# Nanobody design against a Coriobacteriales glutathione S-transferase domain-containing protein

Target sequence: MTLYYLPTCPHCHRVINWIEAHGLTNRFNFVDASSDSSAQEALFQASSEGSVPCLVTPEGRAIVGDTPIIEYLETQNA

Starting nanobody, numbered sequentially like the target rather than by an antibody scheme: EVQLVESGGGLVQAGGSLRLSCVASGIILEDYNIAWYRQPPGNERDWVATILGDVIRYADSVKGRFTVSRDNAKNTLYLQMNSLEPEDTATYYCWDQNNRIWGQGTLVTVSS

Modelled complex:
């Protein structure tokens, strides 16, 4: 799974901290959406409005927002 | 702490132009995902445009008529609106996606 984030985003840190606390870090590709123009364009392809945090699931679904992402991950790890 | 203040709204005739400003404090706009949204009277907020770094994305309905720019020295985001139409009538907000903070909004009314 791919997680798009920004370093300055507290809501992104909430998701990352949740993933780390649950020992799931190795299941994710973490992309700093500000790192270069390719990362910025990839975020806009996943979330047309450019919102972070944005999770792209293995089936290609985009989930935007820390609470919806955590709820999704809880259903996957329940 | 983080505050966004929109200004520049008003009454304008169809075909006219208007420039909105969003002044930020508590953040450095260049490092943040900042967007313009608008809320037509009695409707939901609609996405207008987003700037992240050097990449800008526009909604199809405003592409070619609206231009986003950023003045980093003034920590200010601009929305230049040209060829305004009555359907552009809305309260315009800037949105700090990182902190999930809205400005208070600035009203734009486009008369026919």
């Amino acid at each position: 799974m791919t997680l798009y984030y920004l370093p300055t985003c507290p809501h992104c840190h909430r998701v990352i901290n949740w993933i780390e606390a649950h020992g799931l870090t190795n299941r994710f590709n973490f992309v700093d959406a500000s790192s270069d123009s390719s990362a910025q364009e990839a975020l806009f392809q996943a979330s047309s409005e450019g919102s972070v945090p944005c999770l792209v699931t293995p089936e290609g679904r985009a989930i935007v927002g820390d609470t919806p992402i955590i709820e999704y991950l809880e259903t996957q790890n329940a | 702490e983080v505050q966004l203040v929109e200004s520049g709204g008003g009454l304008v005739q169809a075909g006219g132009s208007l420039r909105l400003s969003c002044v930020a404090s508590g953040i450095i706009l260049e490092d943040y995902n900042i967007a313009w949204y608008r809320q037509p009277p009695g409707n939901e907020r609609d996405w207008v445009a987003t700037i992240l770094g050097d990449v800008i994305r526009y909604a199809d309905s405003v592409k070619g008529r609206f231009t986003v720019s950023r003045d980093n020295a003034k920590n200010t985001l601009y929305l230049q609106m040209n060829s305004l139409e009555p359907e552009d009538t809305a309260t315009y907000y800037c949105w700090d996606q990182n902190n999930r903070i809205w400005g208070q909004g600035t009203l734009v009314t486009v008369s026919s």

All structures and binding effects described here were computed, and none has been tested by experiment.

## 1. Asn98 to Lys and Asn99 to Glu

With these two CDR3 replacements, the nanobody was predicted to bind worse, and the starting design remained the current lead. Asn98 had hydrogen-bonded to target Thr8 and rested against Cys9, while Asn99 only grazed target Pro10. The candidate could not be placed reliably, so the effects of the two new charges could not be separated.

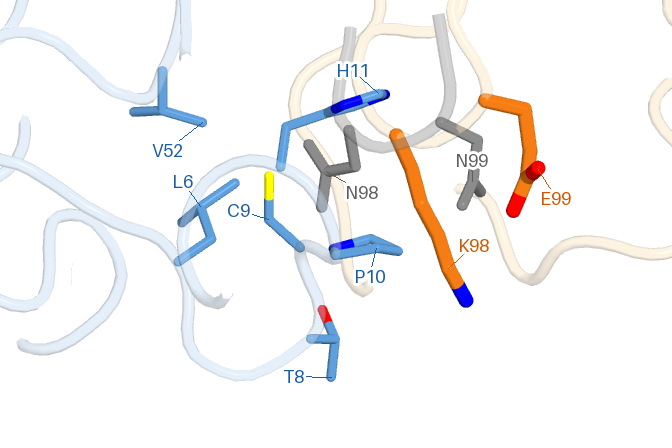
Binder Asn98 to Lys and Asn99 to Glu near target Thr8, Cys9 and Pro10, with old side chains in gray, new ones in orange and target residues in blue. These views use one predicted model apiece and draw its polar contacts as dashes; some don't hold up in repeat predictions, and the text doesn't count them.

## 2. Tyr32 to His and Leu52 to Val

Predicted binding improved, making this candidate the current lead. In CDR1, His32 lay against target Thr8 as the tyrosine had. In CDR2, Leu52 had touched target Leu6, Ala33, Gln40 and Phe44, whereas valine met Leu43 and Phe44. A shorter hydrophobic side chain may have fitted this patch more comfortably, although neither replacement was tested alone here.

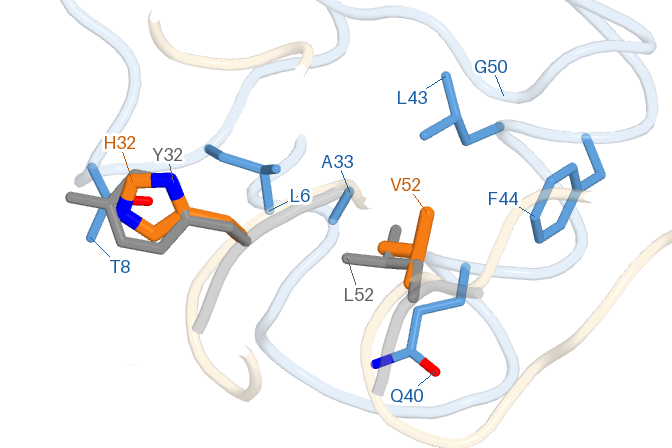
Binder Tyr32 to His and Leu52 to Val, with target Thr8, Leu43 and Phe44.

## 3. Arg57 to Met

This CDR2 replacement made the modelled interaction much weaker and was dropped. Arg57 had lain against target Phe44, and the methionine candidate had no dependable pose. Methionine is also long and flexible, so the loss suggested a need for arginine's flat, positively charged tip, which can interact favorably with aromatic rings.

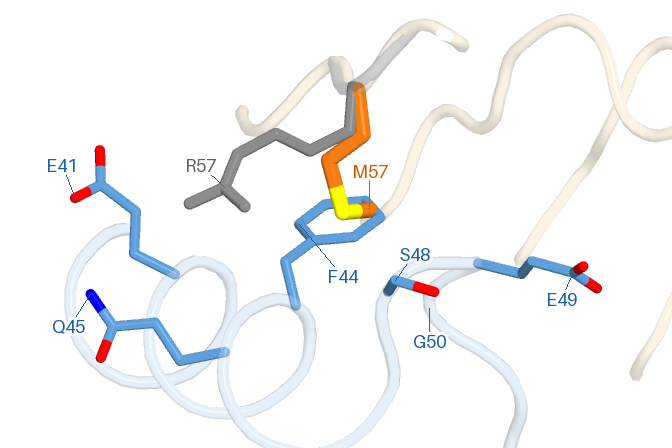
Binder Arg57 to Met, overlaid on the earlier pose near target Glu41, Phe44 and Glu49.

## 4. Val55 to Leu

The leucine candidate was predicted to bind worse, so valine stayed. Val55, in CDR2, had nestled against Ser37, Gln40, Glu41 and Phe44 along a target helix. Leucine's position was uncertain, but its extra reach may have crowded this largely polar surface.

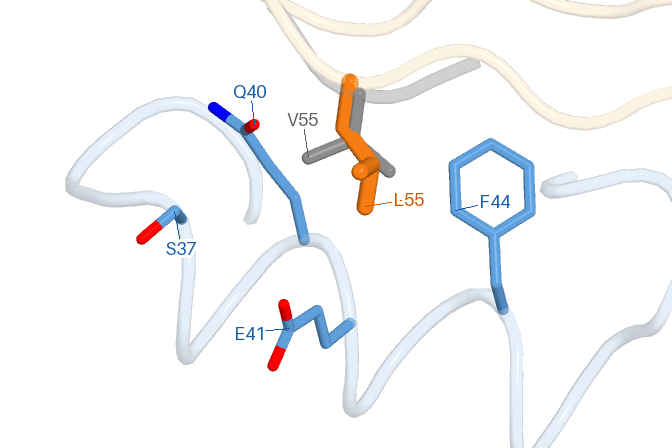
Binder Val55 to Leu beside target Ser37, Gln40, Glu41 and Phe44.

## 5. His32 to Arg

Predicted binding fell sharply, and the current lead was kept. Histidine had rested on target Thr8, as tyrosine had before it, while arginine yielded no trustworthy complex. An aromatic ring appeared to suit this contact better than a flexible, charged chain.

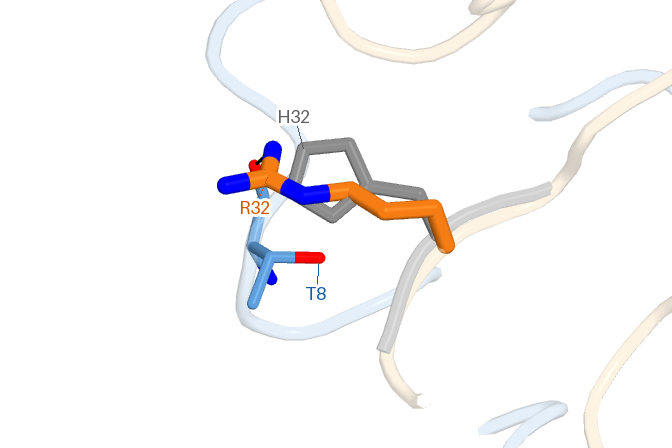
Binder His32 to Arg next to target Thr8.

## 6. Asp31 to Asn and Gln97 to Phe

This pair was predicted to bind far worse and was discarded. The backbone of Asp31, in CDR1, had hydrogen-bonded to target Thr8. Gln97, in CDR3, had touched target Ser51 and Val52 and hydrogen-bonded to the latter's backbone. Phenylalanine's side chain cannot form that bond, a plausible cost, but no reliable pose was available to distinguish the two replacements.

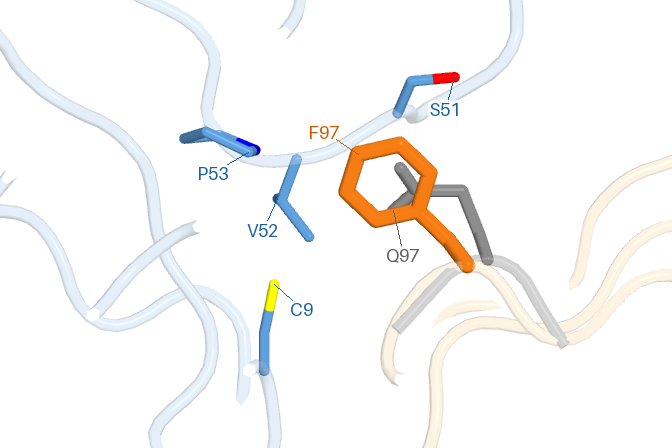
Binder Gln97 to Phe, overlaid on the earlier pose near target Ser51, Val52 and Pro53.

## 7. Asp54 to Gly, Val55 to Thr and Gln97 to Asn

The modelled interaction grew stronger, and all three replacements entered the current lead. Asp54 in CDR2 had made a backbone hydrogen bond to target Gln40, which Gly54 scarcely reached. Thr55 now bonded to Gln40 through both backbone and side chain, while still lying against it and Phe44. Threonine has valine's shape with an added capacity for hydrogen bonding, which plausibly suited this partly polar site.

The shorter Asn97 kept the contact with target Ser51 and the bond to the backbone of target Val52. Elsewhere, binder His32 lost touch with target Thr8, and binder Thr50 no longer packed against target Glu49. The gain could be credited only to the combination.

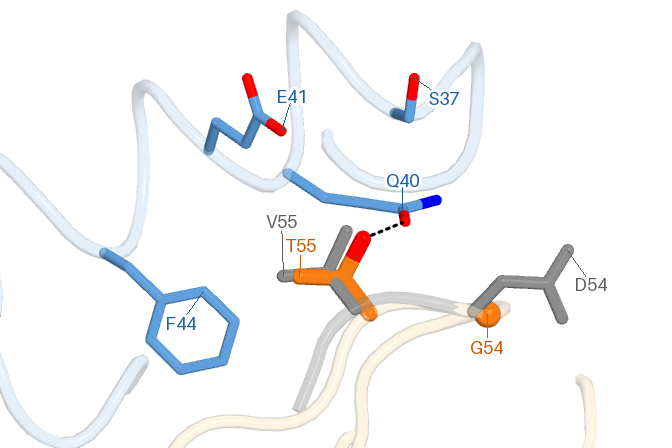
Binder Val55 to Thr and Asp54 to Gly, with target Gln40, Glu41 and Phe44.

## 8. Gly53 to Ser, Arg57 to Lys and Arg100 to Leu

Predicted binding was greatly reduced, and none of these replacements was kept. Gly53 in CDR2 had only brushed target Gln40, but Arg57 had covered Phe44, and Arg100 in CDR3 had touched target His11 and formed a salt bridge with Asp66. The new complex was too uncertain to interpret. Leucine cannot make that salt bridge and lysine lacks arginine's flat tip, so either could have contributed.

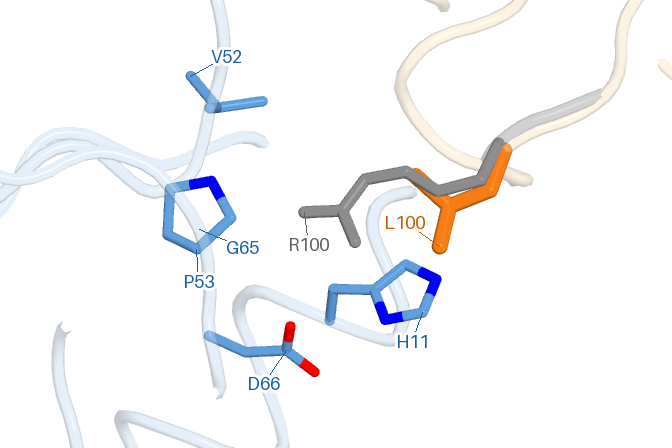
Binder Arg100 to Leu, overlaid on the earlier pose near target His11 and Asp66.

## 9. Asn33 to Val, Gly54 to Asp and Asn98 to Gln

The candidate was predicted to bind much worse, leaving the current lead in place. In CDR1, Val33 traded asparagine's hydrogen bond to the target Gly50 backbone for contact with Leu6. Asp54, like glycine, hardly met target Gln40. Gln98 still bonded to target Thr8 and lay against Leu6 and Cys9.

Binder Thr50 regained its packing against target Glu49, but binder Thr55 lost its backbone bond to Gln40. The missing hydrogen bonds may have outweighed the added packing, although no replacement could be blamed individually.

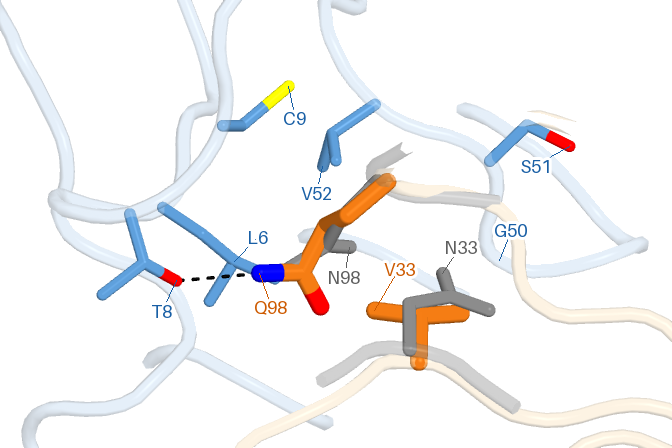
Binder Asn98 to Gln and Asn33 to Val, with target Leu6, Thr8, Cys9 and Gly50.

## 10. Asn33 to Lys and Arg57 to Asn

The modelled interaction weakened greatly, and the pair was set aside. With no credible pose, it was unclear what became of binder position 33's bond to target Gly50 or position 57's contact with Phe44. Losing Arg57 had already been costly by itself, so the result said little about Lys33.

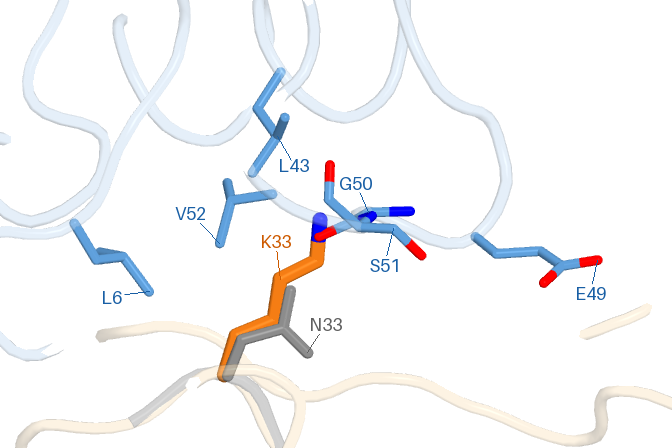
Binder Asn33 to Lys, overlaid on the earlier pose near target Leu6, Gly50 and Ser51.

## 11. Asp31 to Tyr and Val52 to His

A large drop in predicted binding left the current lead unchanged. Binder Asp31 had bonded to target Thr8 through its backbone, and binder Val52 had sat against target Gln40 and Phe44. Both replacements introduced bulky rings, and histidine also added polarity at a hydrophobic contact. Crowding was possible, but the modelled placement was too doubtful to show it.

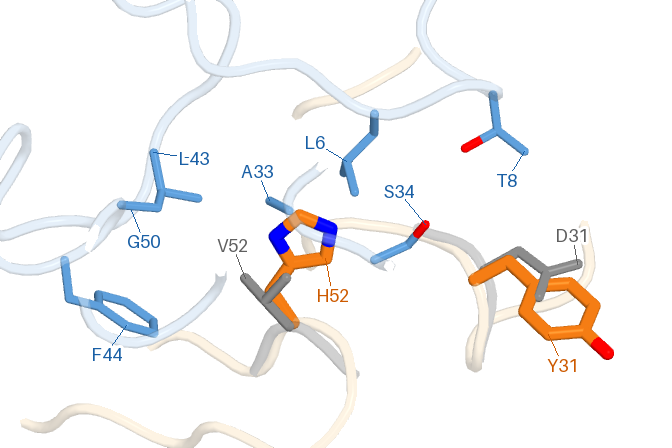
Binder Val52 to His and Asp31 to Tyr, overlaid on the earlier pose near target Thr8, Leu43 and Phe44.

## 12. Arg57 to Ser

With serine here, the nanobody was predicted to bind far worse, so arginine was retained. No convincing pose emerged, and serine was probably too short to replace the contact with target Phe44. Together with the methionine result, this suggested that neither length nor polarity alone could substitute for arginine.

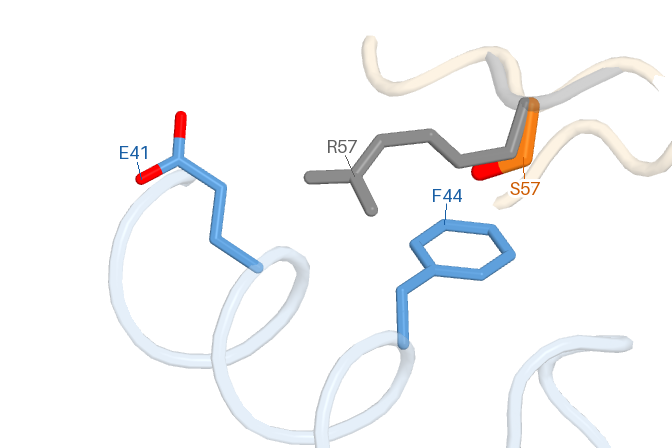
Binder Arg57 to Ser, overlaid on the earlier pose near target Glu41 and Phe44.

## 13. Asn33 to Asp and Arg57 to His

Predicted binding was again much reduced, and the candidate, which had no settled pose, was dropped. Aspartate lacks the hydrogen-bond donor that asparagine may have used at the target Gly50 backbone. Histidine is shorter than arginine and usually uncharged, and may have served target Phe44 poorly. Either change could account for the loss.

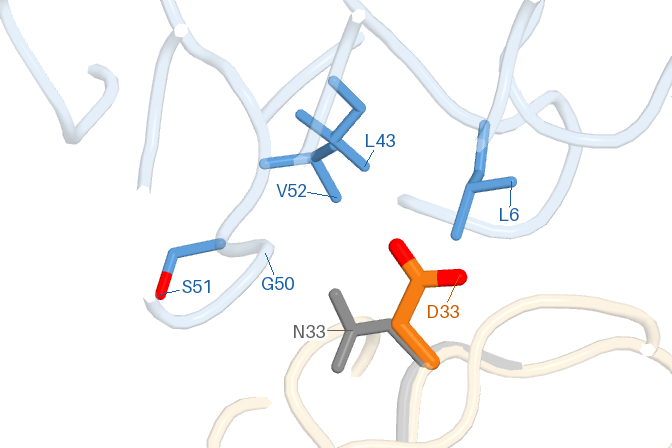
Binder Asn33 to Asp, overlaid on the earlier pose near target Leu6, Gly50 and Ser51.

## 14. Asn33 to Asp, Gly53 to Tyr and Arg100 to Asn

These replacements gave a far weaker modelled interaction and were not carried forward. They put the bond to target Gly50 at risk, added bulk near target Gln40 and removed the charge that paired with target Asp66. Binder Arg57 was intact, so its presence did not guarantee a good result. The uncertain pose left the cause unresolved.

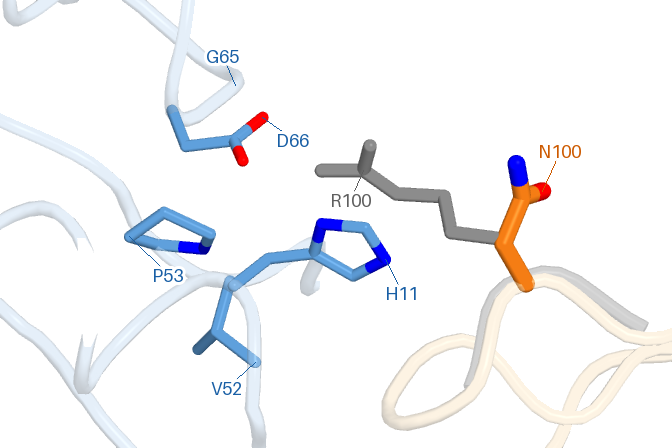
Binder Arg100 to Asn, overlaid on the earlier pose near target His11 and Asp66.

## 15. Asn98 to Ser

This candidate was predicted to bind better and became the current lead. Serine kept the contact with target Cys9 but gave up asparagine's hydrogen bond and packing with Thr8. Meanwhile, binder His32 returned to target Thr8, Asn33 reached target Leu6, and Thr50 packed against target Glu49 again. The smaller side chain may have let the neighboring loops settle closer, repaying the lost bond.

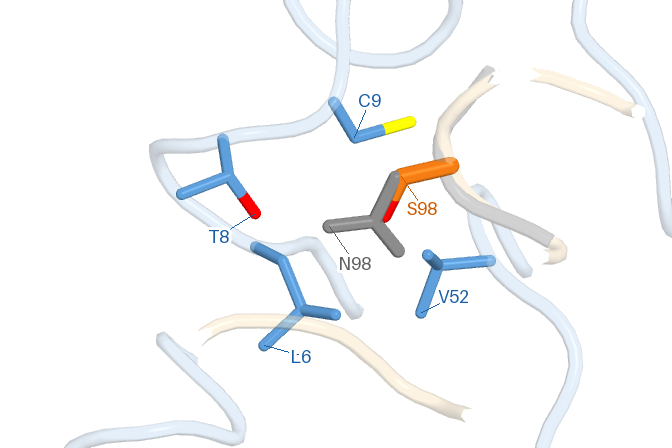
Binder Asn98 to Ser beside target Leu6, Thr8 and Cys9.

## 16. Asn33 to Ser

Predicted binding was essentially unchanged, and the current lead kept asparagine. Serine preserved the hydrogen bond to the target Gly50 backbone but lost contact with Leu6. That packing therefore seemed dispensable as long as a small polar residue supplied the bond.

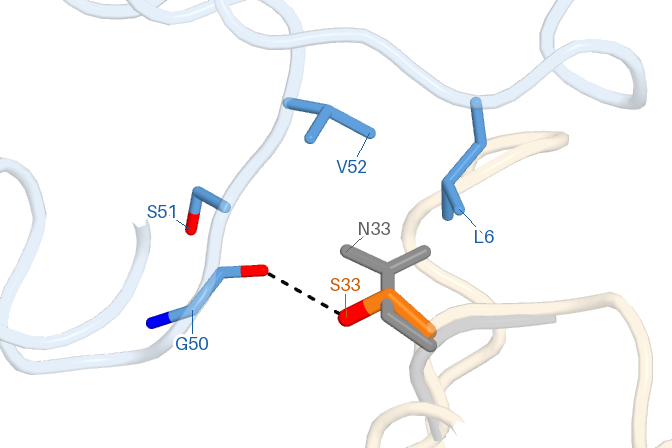
Binder Asn33 to Ser near target Leu6 and Gly50.

## 17. Ser98 to Thr

The modelled interaction became weaker, so serine stayed. Threonine touched target Thr8 as well as Cys9, yet the extra contact did not help. Its added methyl group may have crowded the site, consistent with serine's advantage over asparagine and the poorer candidates containing lysine or glutamine here.

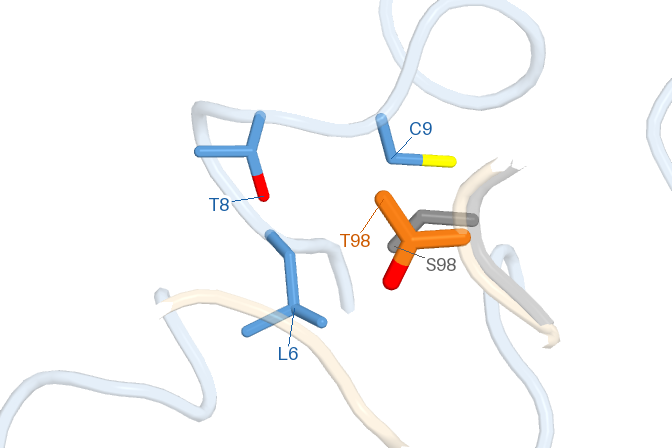
Binder Ser98 to Thr against target Thr8 and Cys9.

## 18. His32 to Tyr

Restoring the original tyrosine improved predicted binding, and the candidate became the current lead. Both rings rested on target Thr8, so the contacts did not explain the difference, though tyrosine's broader ring may have covered it better. In hindsight, the gain in candidate 2 probably came from binder Leu52 to Val, although the surrounding residues had since changed.

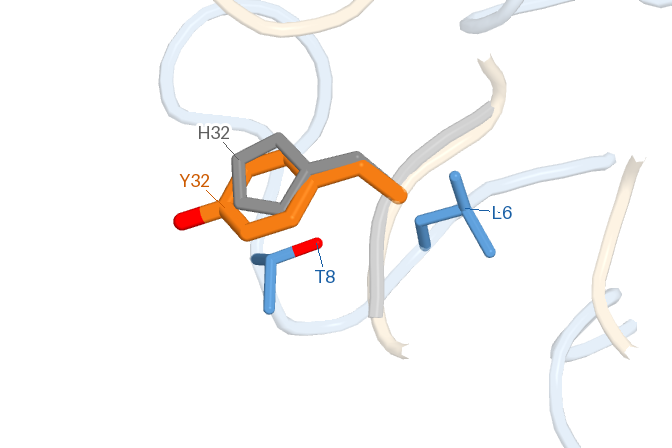
Binder His32 to Tyr near target Leu6 and Thr8.

## What the predictions favor

Candidate 18 was the best overall, with a confidently modelled interface and much better predicted binding than the starting nanobody. It retained Leu52 to Val, Asp54 to Gly, Val55 to Thr, Gln97 to Asn and Asn98 to Ser.

Final sequence: EVQLVESGGGLVQAGGSLRLSCVASGIILEDYNIAWYRQPPGNERDWVATIVGGTIRYADSVKGRFTVSRDNAKNTLYLQMNSLEPEDTATYYCWDNSNRIWGQGTLVTVSS

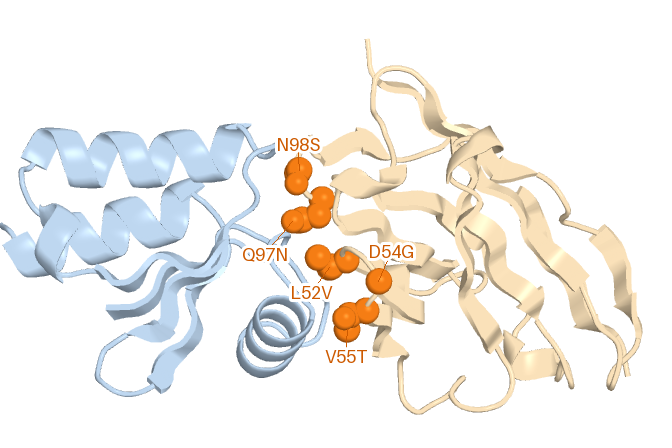
The final complex, with the target in pale blue, the binder in pale orange and side chains that differ from the start as orange spheres.

Around target Gln40 and Phe44, the predictions favored binder Arg57 alongside compact side chains: hydrophobic Val52 and hydrogen-bonding Thr55, both introduced in combinations. At target Thr8 and Cys9, they favored an aromatic residue at binder position 32, preferably tyrosine, and a small serine at 98. Short polar residues suited the backbone of the target's Gly50 to Val52 loop, with asparagine or serine at binder position 33 and asparagine at 97.

Binder Tyr37, Trp47 and Thr50 engaged target Glu49 and were never varied. Binder Asp31 bonded to target Thr8, and Arg100 engaged target His11 and Asp66. Both were replaced only in combinations, all predicted to bind much worse, so keeping them was the cautious choice.

The predictions argued most clearly against replacing binder Arg57, placing arginine at 32, or enlarging the side chains at 55 and 98.